# Nanobody substitutions against a DUF3122 domain-containing protein

This site on a DUF3122 domain-containing protein from Cyanophyceae posed a problem of mixed chemistry. Its strands and loops placed nonpolar side chains beside charges and amides, so a binder had to cover the former without stranding the latter away from water.

Target sequence: MSLLLGSSPALAADSWSLSDGAGHRLAAKVFEQPFPEYPSGLRLRLNAVDGQTRLDHTLQLVLTDSLGQEWSLPNRSEELVQRGEAAVPAGSAQFDLDALMPRPSEALPLHLTVPTTAGAFGFDLTPEQAMTLHAMGSVPRPGTDPQA

Starting nanobody (VHH), 126 residues: EVQLVESGGGLVQPGGSLRLSCAASGRTFSINAMAWYRQAPGKGRELVAGITTSGSTYYADSVKGRFTISRDNAKNTLYLQMNSLRPEDTAVYYCVALLDFGDFEDLNWEGLVLYWGQGTLVTVSS

All structures and binding effects described here were computed, not measured. Numbering runs sequentially along each chain, without an antibody scheme. Each variant was built from and compared with the best design so far, called the reference.

## L99H/D100F/F101Y

In the binder's CDR3, Leu99 lay against target Arg45 and Leu80, Asp100 grazed Lys29 and Arg45, and Phe101 covered Ala27–Lys29 and Arg45–Asn47. L99H/D100F/F101Y pushed predicted binding sharply downward, and the start remained the reference. No reliable pose emerged, and the loss could not be assigned to any one substitution.

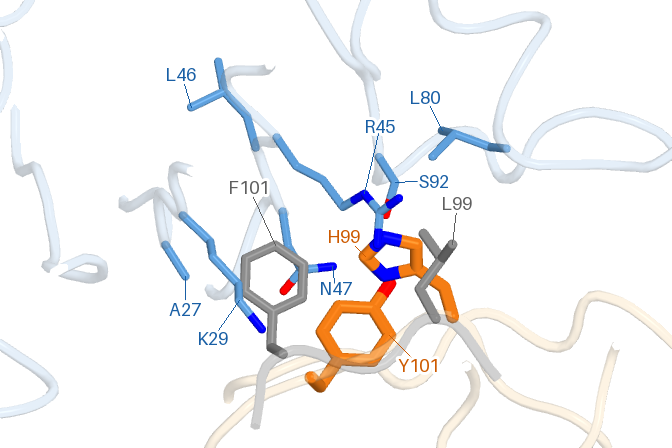
L99H and F101Y overlaid on the reference pose near target Lys29, Arg45 and Leu80, with old side chains gray, new ones orange and target residues blue. Dashes in these pictures mark polar contacts in a single prediction; the text goes by what most predictions agree on, which may be fewer bonds.

## I31P

Ile31 in CDR1 rested on the target's loop residue Phe35. Our calculations indicated that I31P favored complex formation, and this variant became the reference. Pro31 kept the Phe35 contact, while binder Arg27 gained packing against target Gln82 and binder Thr28 hydrogen-bonded to it. Proline restricts the backbone and may have held CDR1 in a suitable shape.

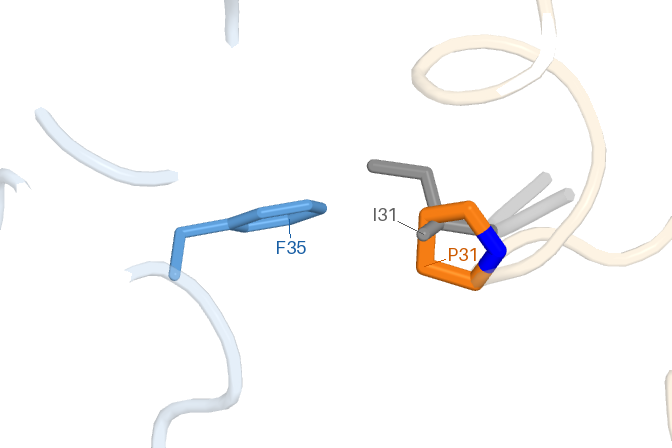
I31P beside target Phe35.

## R27K

Arg27 in CDR1 lay against target Phe35 and Gln82 and formed a salt bridge with Glu37. Introducing R27K greatly decreased predicted affinity, so arginine stayed. The variant could not be placed with confidence. Since lysine kept the positive charge, arginine's reach or its flat, hydrogen-bonding guanidinium group probably mattered.

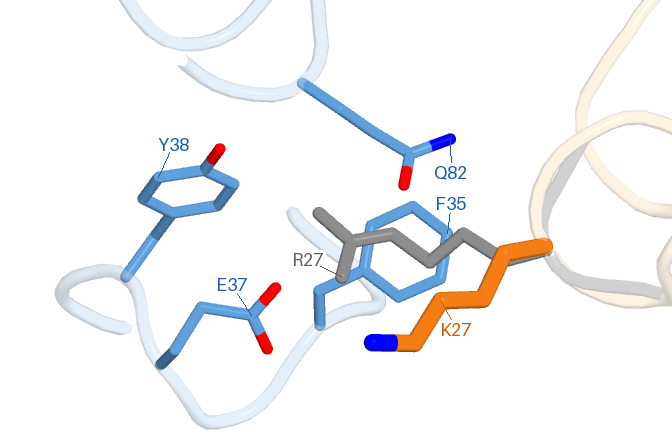
R27K overlaid on the reference pose near target Phe35, Glu37 and Gln82.

## R27Q/T28L/D100I

Binder Arg27 paired with target Glu37, Thr28 hydrogen-bonded to target Gln82, and Asp100 held target Lys29 through a salt bridge and a backbone hydrogen bond. R27Q/T28L/D100I severely weakened modelled binding and was dropped. No dependable pose remained. Removing charged and hydroxyl groups together plausibly cost polar pairing, though their separate shares were unknown.

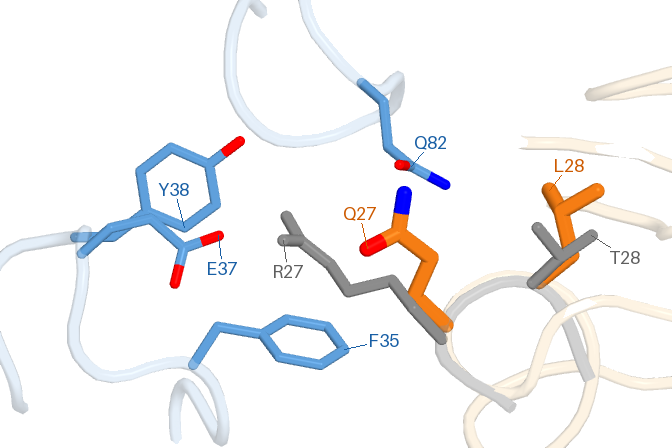
R27Q and T28L overlaid on the reference pose near target Phe35, Glu37 and Gln82.

## F101L

Binder Phe101 spanned the target strands around Ala27 and Arg45 and made a backbone hydrogen bond to Ser15. The model said F101L greatly weakened the interface, and phenylalanine was retained. The binding geometry became uncertain. Leucine is also hydrophobic, which suggested that this surface needed the broad, flat face of a ring.

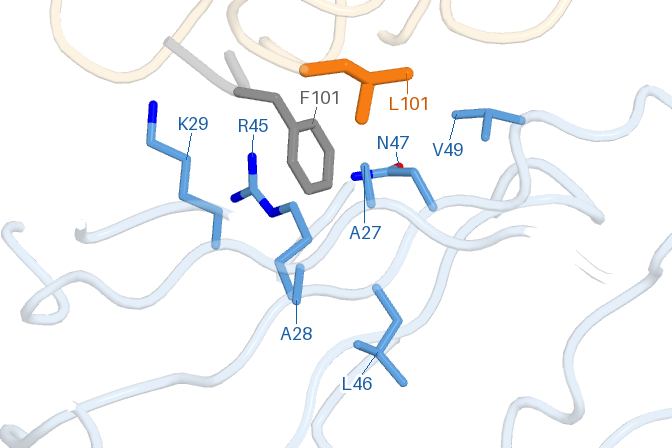
F101L among target Ala27, Lys29, Arg45 and Asn47.

## Y115N

Tyr115 in CDR3 contacted target Val81, Glu85 and Ala86 and hydrogen-bonded to the Gln82 backbone. Y115N was expected to lower affinity substantially and was not kept. Asn115 made no persistent contact, and binder Asp100 lost its backbone hydrogen bond to target Lys29. The short amide probably could not reach the loop that tyrosine had covered.

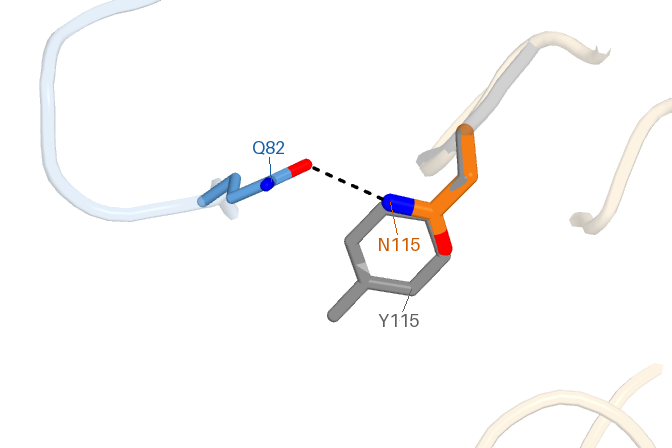
Y115N near target Gln82, with the earlier binder overlaid on the new pose.

## G111T/V113I/L114R

In CDR3, Gly111 brushed target Asn47, Pro89 and Ser92, while Val113 grazed Pro89 and Leu114 sat against it. G111T/V113I/L114R drove predicted binding steeply downward, leaving the reference unchanged. No convincing pose was found. A charge at 114 or a branched residue at 111 could have disrupted the fit, but neither was tested alone.

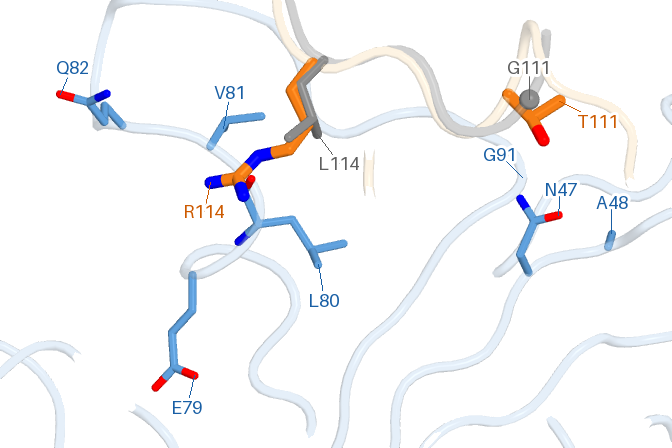
G111T and L114R overlaid on the reference pose near target Asn47, Leu80 and Val81.

## G111N

Binder Gly111 made only glancing contact with target Asn47, Pro89 and Ser92. Our calculations indicated that G111N favored complex formation, and it joined Pro31 in the reference. Asn111 lightly touched the same residues plus Ala48 and Gly51. Binder Asp106 gained packing against target Arg25, while Asp100 lost its backbone hydrogen bond to target Lys29. The benefit may have come from an adjustment of CDR3, since the direct contacts explained little.

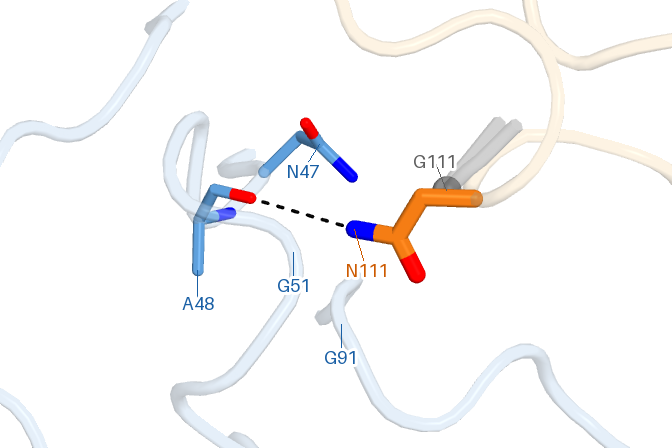
G111N near target Asn47, Ala48, Gly51 and Gly91.

## N108Q

Asn108 in CDR3 skimmed the target's loop residues Val49 and Gly51. Introducing N108Q left predicted affinity about the same, so the reference kept asparagine. The longer Gln108 hydrogen-bonded to the Val49 backbone, a gain perhaps offset by the cost of ordering and desolvating a flexible side chain.

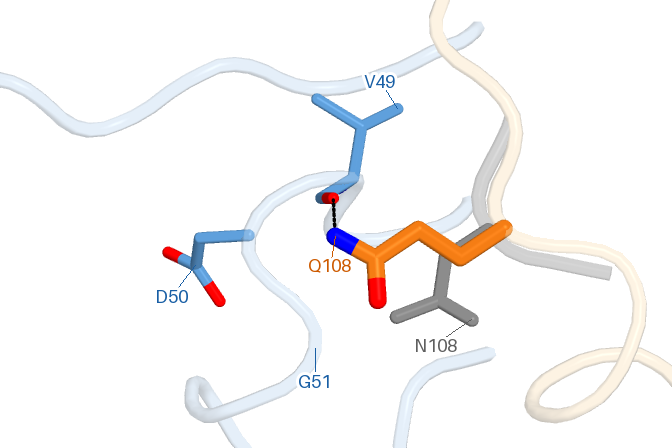
N108Q beside target Val49, Asp50 and Gly51.

## E105D/N108D/L114Y

Binder Glu105 had no stable partner, Asn108 grazed target Val49 and Gly51, and Leu114 rested on target Pro89. E105D/N108D/L114Y greatly weakened computed binding and was discarded. Without a trustworthy pose, the effects of shortening, added charge and extra bulk could not be separated.

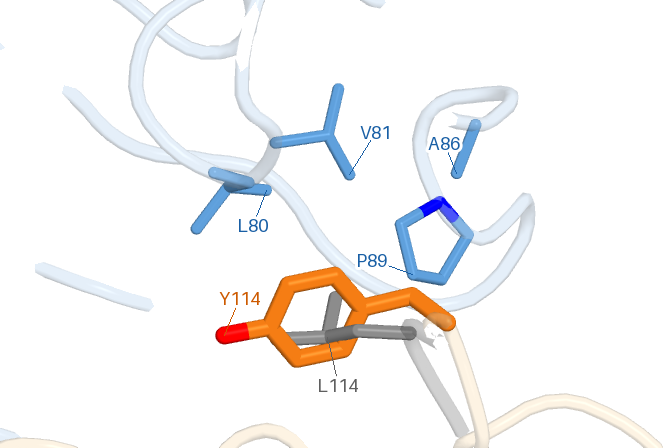
L114Y overlaid on the reference pose near target Leu80, Val81 and Pro89.

## F101W

Binder Phe101 still covered target Ala27–Lys29 and Arg45–Asn47. According to the model, F101W weakened the interface considerably, and the reference stood. Trp101 touched the same residues, and binder Val2 gained a backbone hydrogen bond to target Glu85. However, binder Thr28 lost its hydrogen bond to target Gln82, and binder Asp106 lost its packing and salt bridge with target Arg25. The larger ring may have fitted only at the expense of contacts elsewhere.

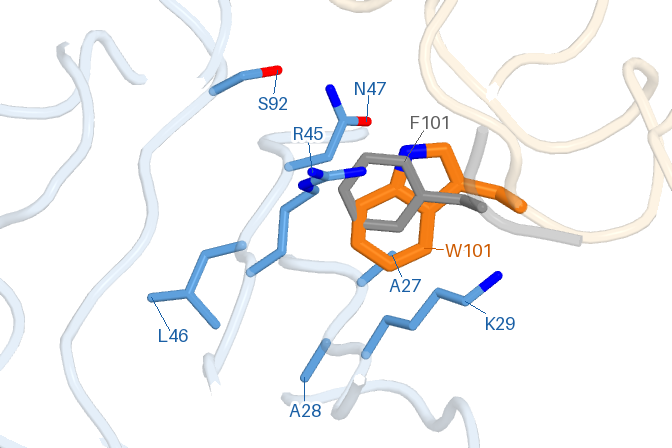
F101W among target Ala27, Lys29, Arg45 and Asn47.

## N111Y

Binder Asn111 sat loosely among target Asn47, Ala48, Gly51, Pro89 and Ser92. N111Y was expected to lower affinity and was not carried forward. Tyr111 packed against Ala48 and Gly91 and made a backbone hydrogen bond to Ser92. Binder Asp100 regained its backbone hydrogen bond to target Lys29, but Asp106 lost its packing against target Arg25. Accommodating the ring may have strained CDR3 despite the closer local contact.

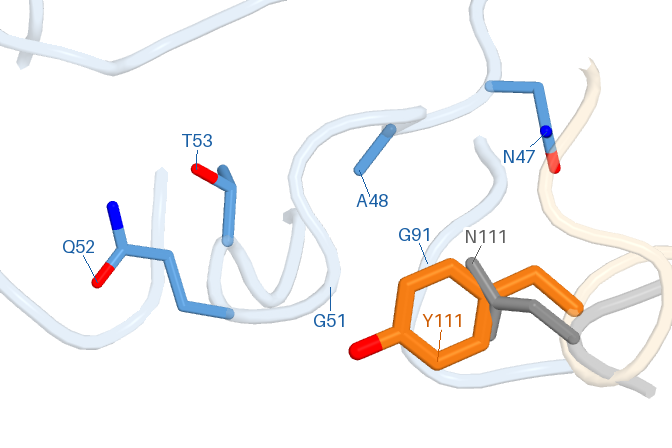
N111Y near target Asn47, Ala48 and Gly91.

## R27G/P31I/F101Q

Binder Arg27 and Pro31 both touched target Phe35, Arg27 paired with target Glu37, and Phe101 covered the strands. R27G/P31I/F101Q pushed predicted binding far downward and was rejected. No clear pose survived, plausibly because contacts in CDR1 and CDR3 were disturbed at once.

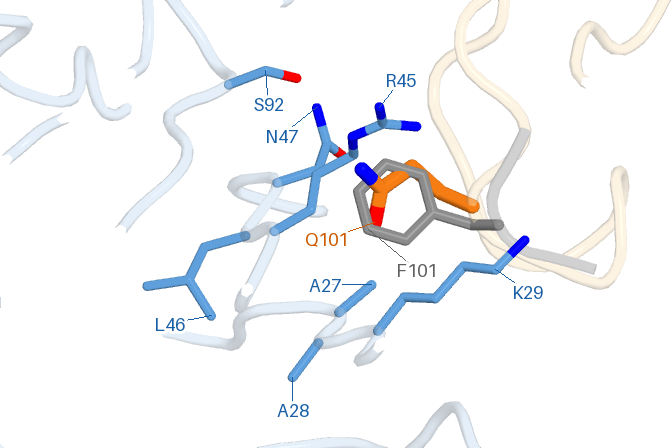
F101Q overlaid on the reference pose near target Ala27, Lys29 and Arg45.

## T28I/P31D/D106N

Binder Thr28 hydrogen-bonded to target Gln82, Pro31 rested on target Phe35, and Asp106 formed a salt bridge with target Arg25. Our calculations indicated that T28I/P31D/D106N strongly disfavored complex formation, so the reference held. The variant had no well-defined placement. Lost polar partners or a carboxylate beside the Phe35 ring could each have contributed.

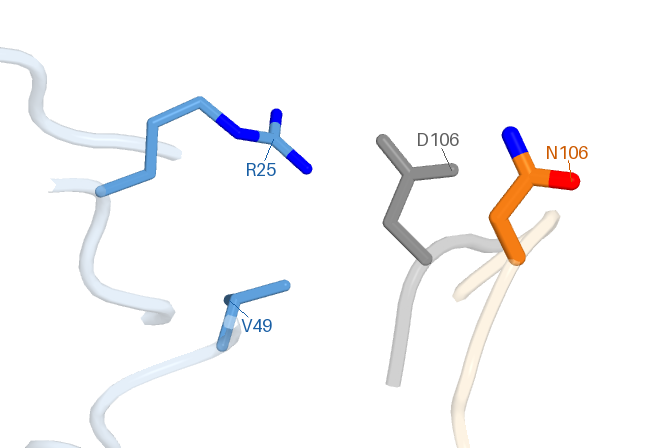
D106N overlaid on the reference pose near target Arg25 and Val49.

## P31I

Pro31 in CDR1 lay against target Phe35. Introducing P31I, a return to the starting residue, greatly decreased predicted affinity, and proline stayed. Ile31 still touched Phe35, but binder Thr28 lost its hydrogen bond to target Gln82, and Asp106 its packing against target Arg25. Binder Val2 traded packing against target Glu85 for a backbone hydrogen bond to Gln82. These scattered changes again suggested that proline acted through loop shape.

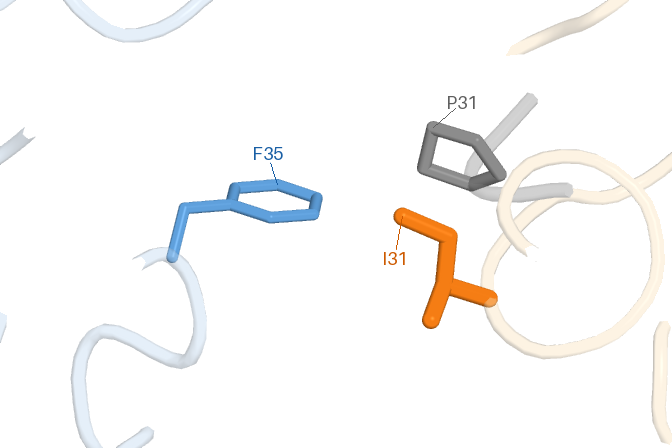
P31I beside target Phe35.

## L99P/L107V/N111G

In CDR3, Leu99 contacted target Arg45 and Leu80, Leu107 had no lasting contact, and Asn111 brushed the target around Asn47 and Ser92. L99P/L107V/N111G strengthened predicted binding and became the reference.

The pose shifted. Pro99 met target Asn47, and Gly111 hydrogen-bonded backbone to backbone with target Ala90 and Gly91. Binder Val107, Phe101 and Glu105 gathered around target Val49, and Asp100 packed against target Lys29. In exchange, Phe101 left target Ala27 and Ala28, and Thr28 lost its hydrogen bond to target Gln82. A reshaped CDR3 probably suited the new position, but no single substitution could be credited. Asparagine had earlier outranked glycine at 111, so the preference there may have depended on the rest of the loop.

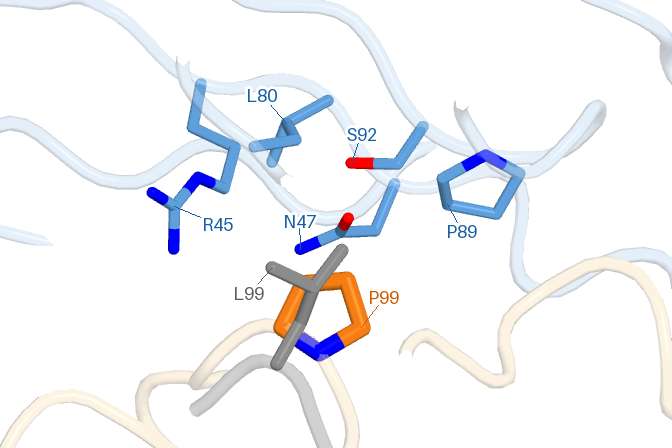
L99P near target Arg45, Asn47 and Leu80.

## L112F

Leu112 in CDR3 nestled against target Asn47 and Gly91. The model said L112F greatly weakened the interface, so leucine was kept. Phe112 contacted Ala48 and Gly91. Binder Trp109 gained contact with target Val49 as Phe101 and Glu105 lost it, and Val2 no longer packed against target Glu85. The bulkier ring likely displaced the surrounding loop.

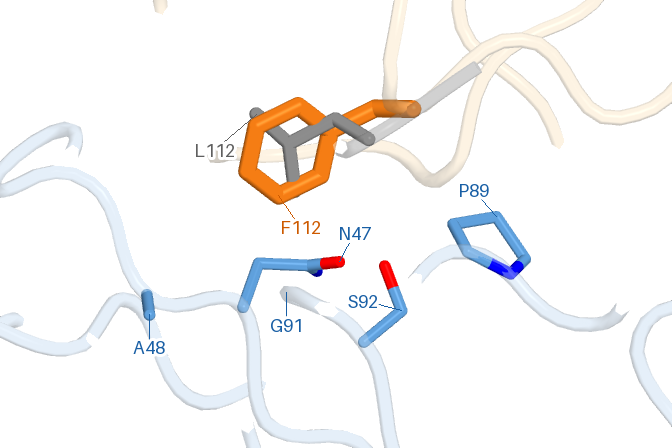
L112F near target Asn47, Ala48 and Gly91.

## R27F

Binder Arg27 packed against target Phe35 and Gln82, hydrogen-bonded to Gln82 and formed a salt bridge with Glu37. R27F was expected to lower affinity sharply and was not adopted. No credible pose was obtained. A phenyl ring might pack against Phe35, but it could replace neither polar interaction, which probably explained the loss.

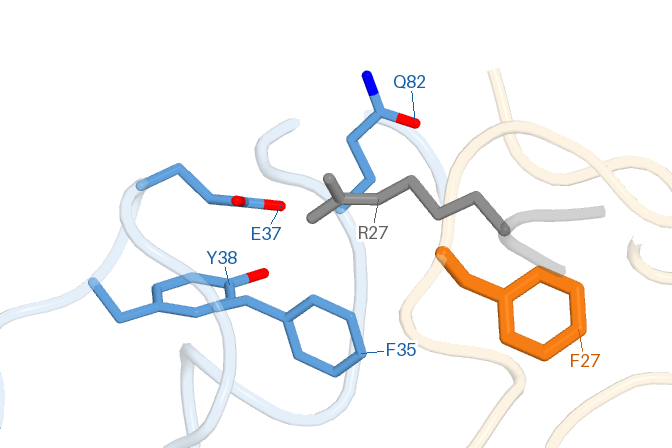
R27F near target Phe35, Glu37, Tyr38 and Gln82.

## I31P/L99P/L107V

The best design overall carried I31P/L99P/L107V, with position 111 back at its original glycine. It ranked far above the start in predicted binding, and its interface was modelled with confidence.

Final sequence: EVQLVESGGGLVQPGGSLRLSCAASGRTFSPNAMAWYRQAPGKGRELVAGITTSGSTYYADSVKGRFTISRDNAKNTLYLQMNSLRPEDTAVYYCVALPDFGDFEDVNWEGLVLYWGQGTLVTVSS

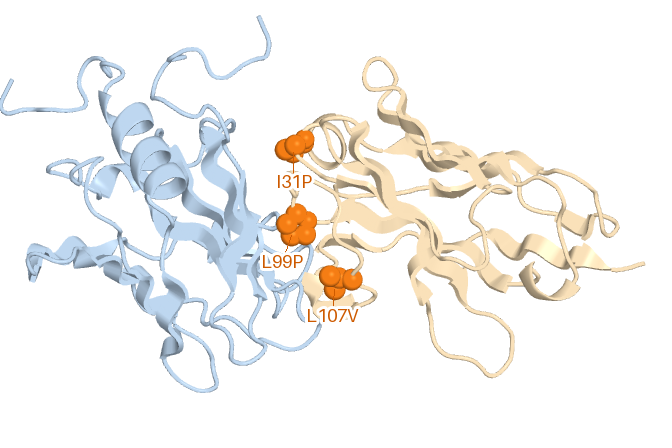
The final complex, with the target pale blue, the binder pale orange and the side chains of I31P/L99P/L107V as orange spheres.

## What the predictions favored

In CDR1, the predictions favored arginine at 27, facing target Phe35, Glu37 and Gln82, and proline at 31 against Phe35. In CDR3, they favored phenylalanine at 101, which ended up against target Asn47 and Val49, leucine at 112 against target Asn47 and Gly91, and tyrosine at 115, reaching target Val81, Ala86 and the Gln82 backbone. Pro99, Val107 and Gly111 were favored as a set.

Other final contacts were never tested singly. Binder Asp100 paired with target Lys29, Trp109 covered target Gly51, Gln52 and Gly91, and Leu114 met the nonpolar target residues Leu80, Val81 and Pro89.

The predictions argued against lysine or phenylalanine at 27, isoleucine at 31, leucine or tryptophan at 101, tyrosine at 111, phenylalanine at 112 and asparagine at 115. Preserving charge or hydrophobicity was not enough at the key positions, where side-chain size and shape also appeared to matter.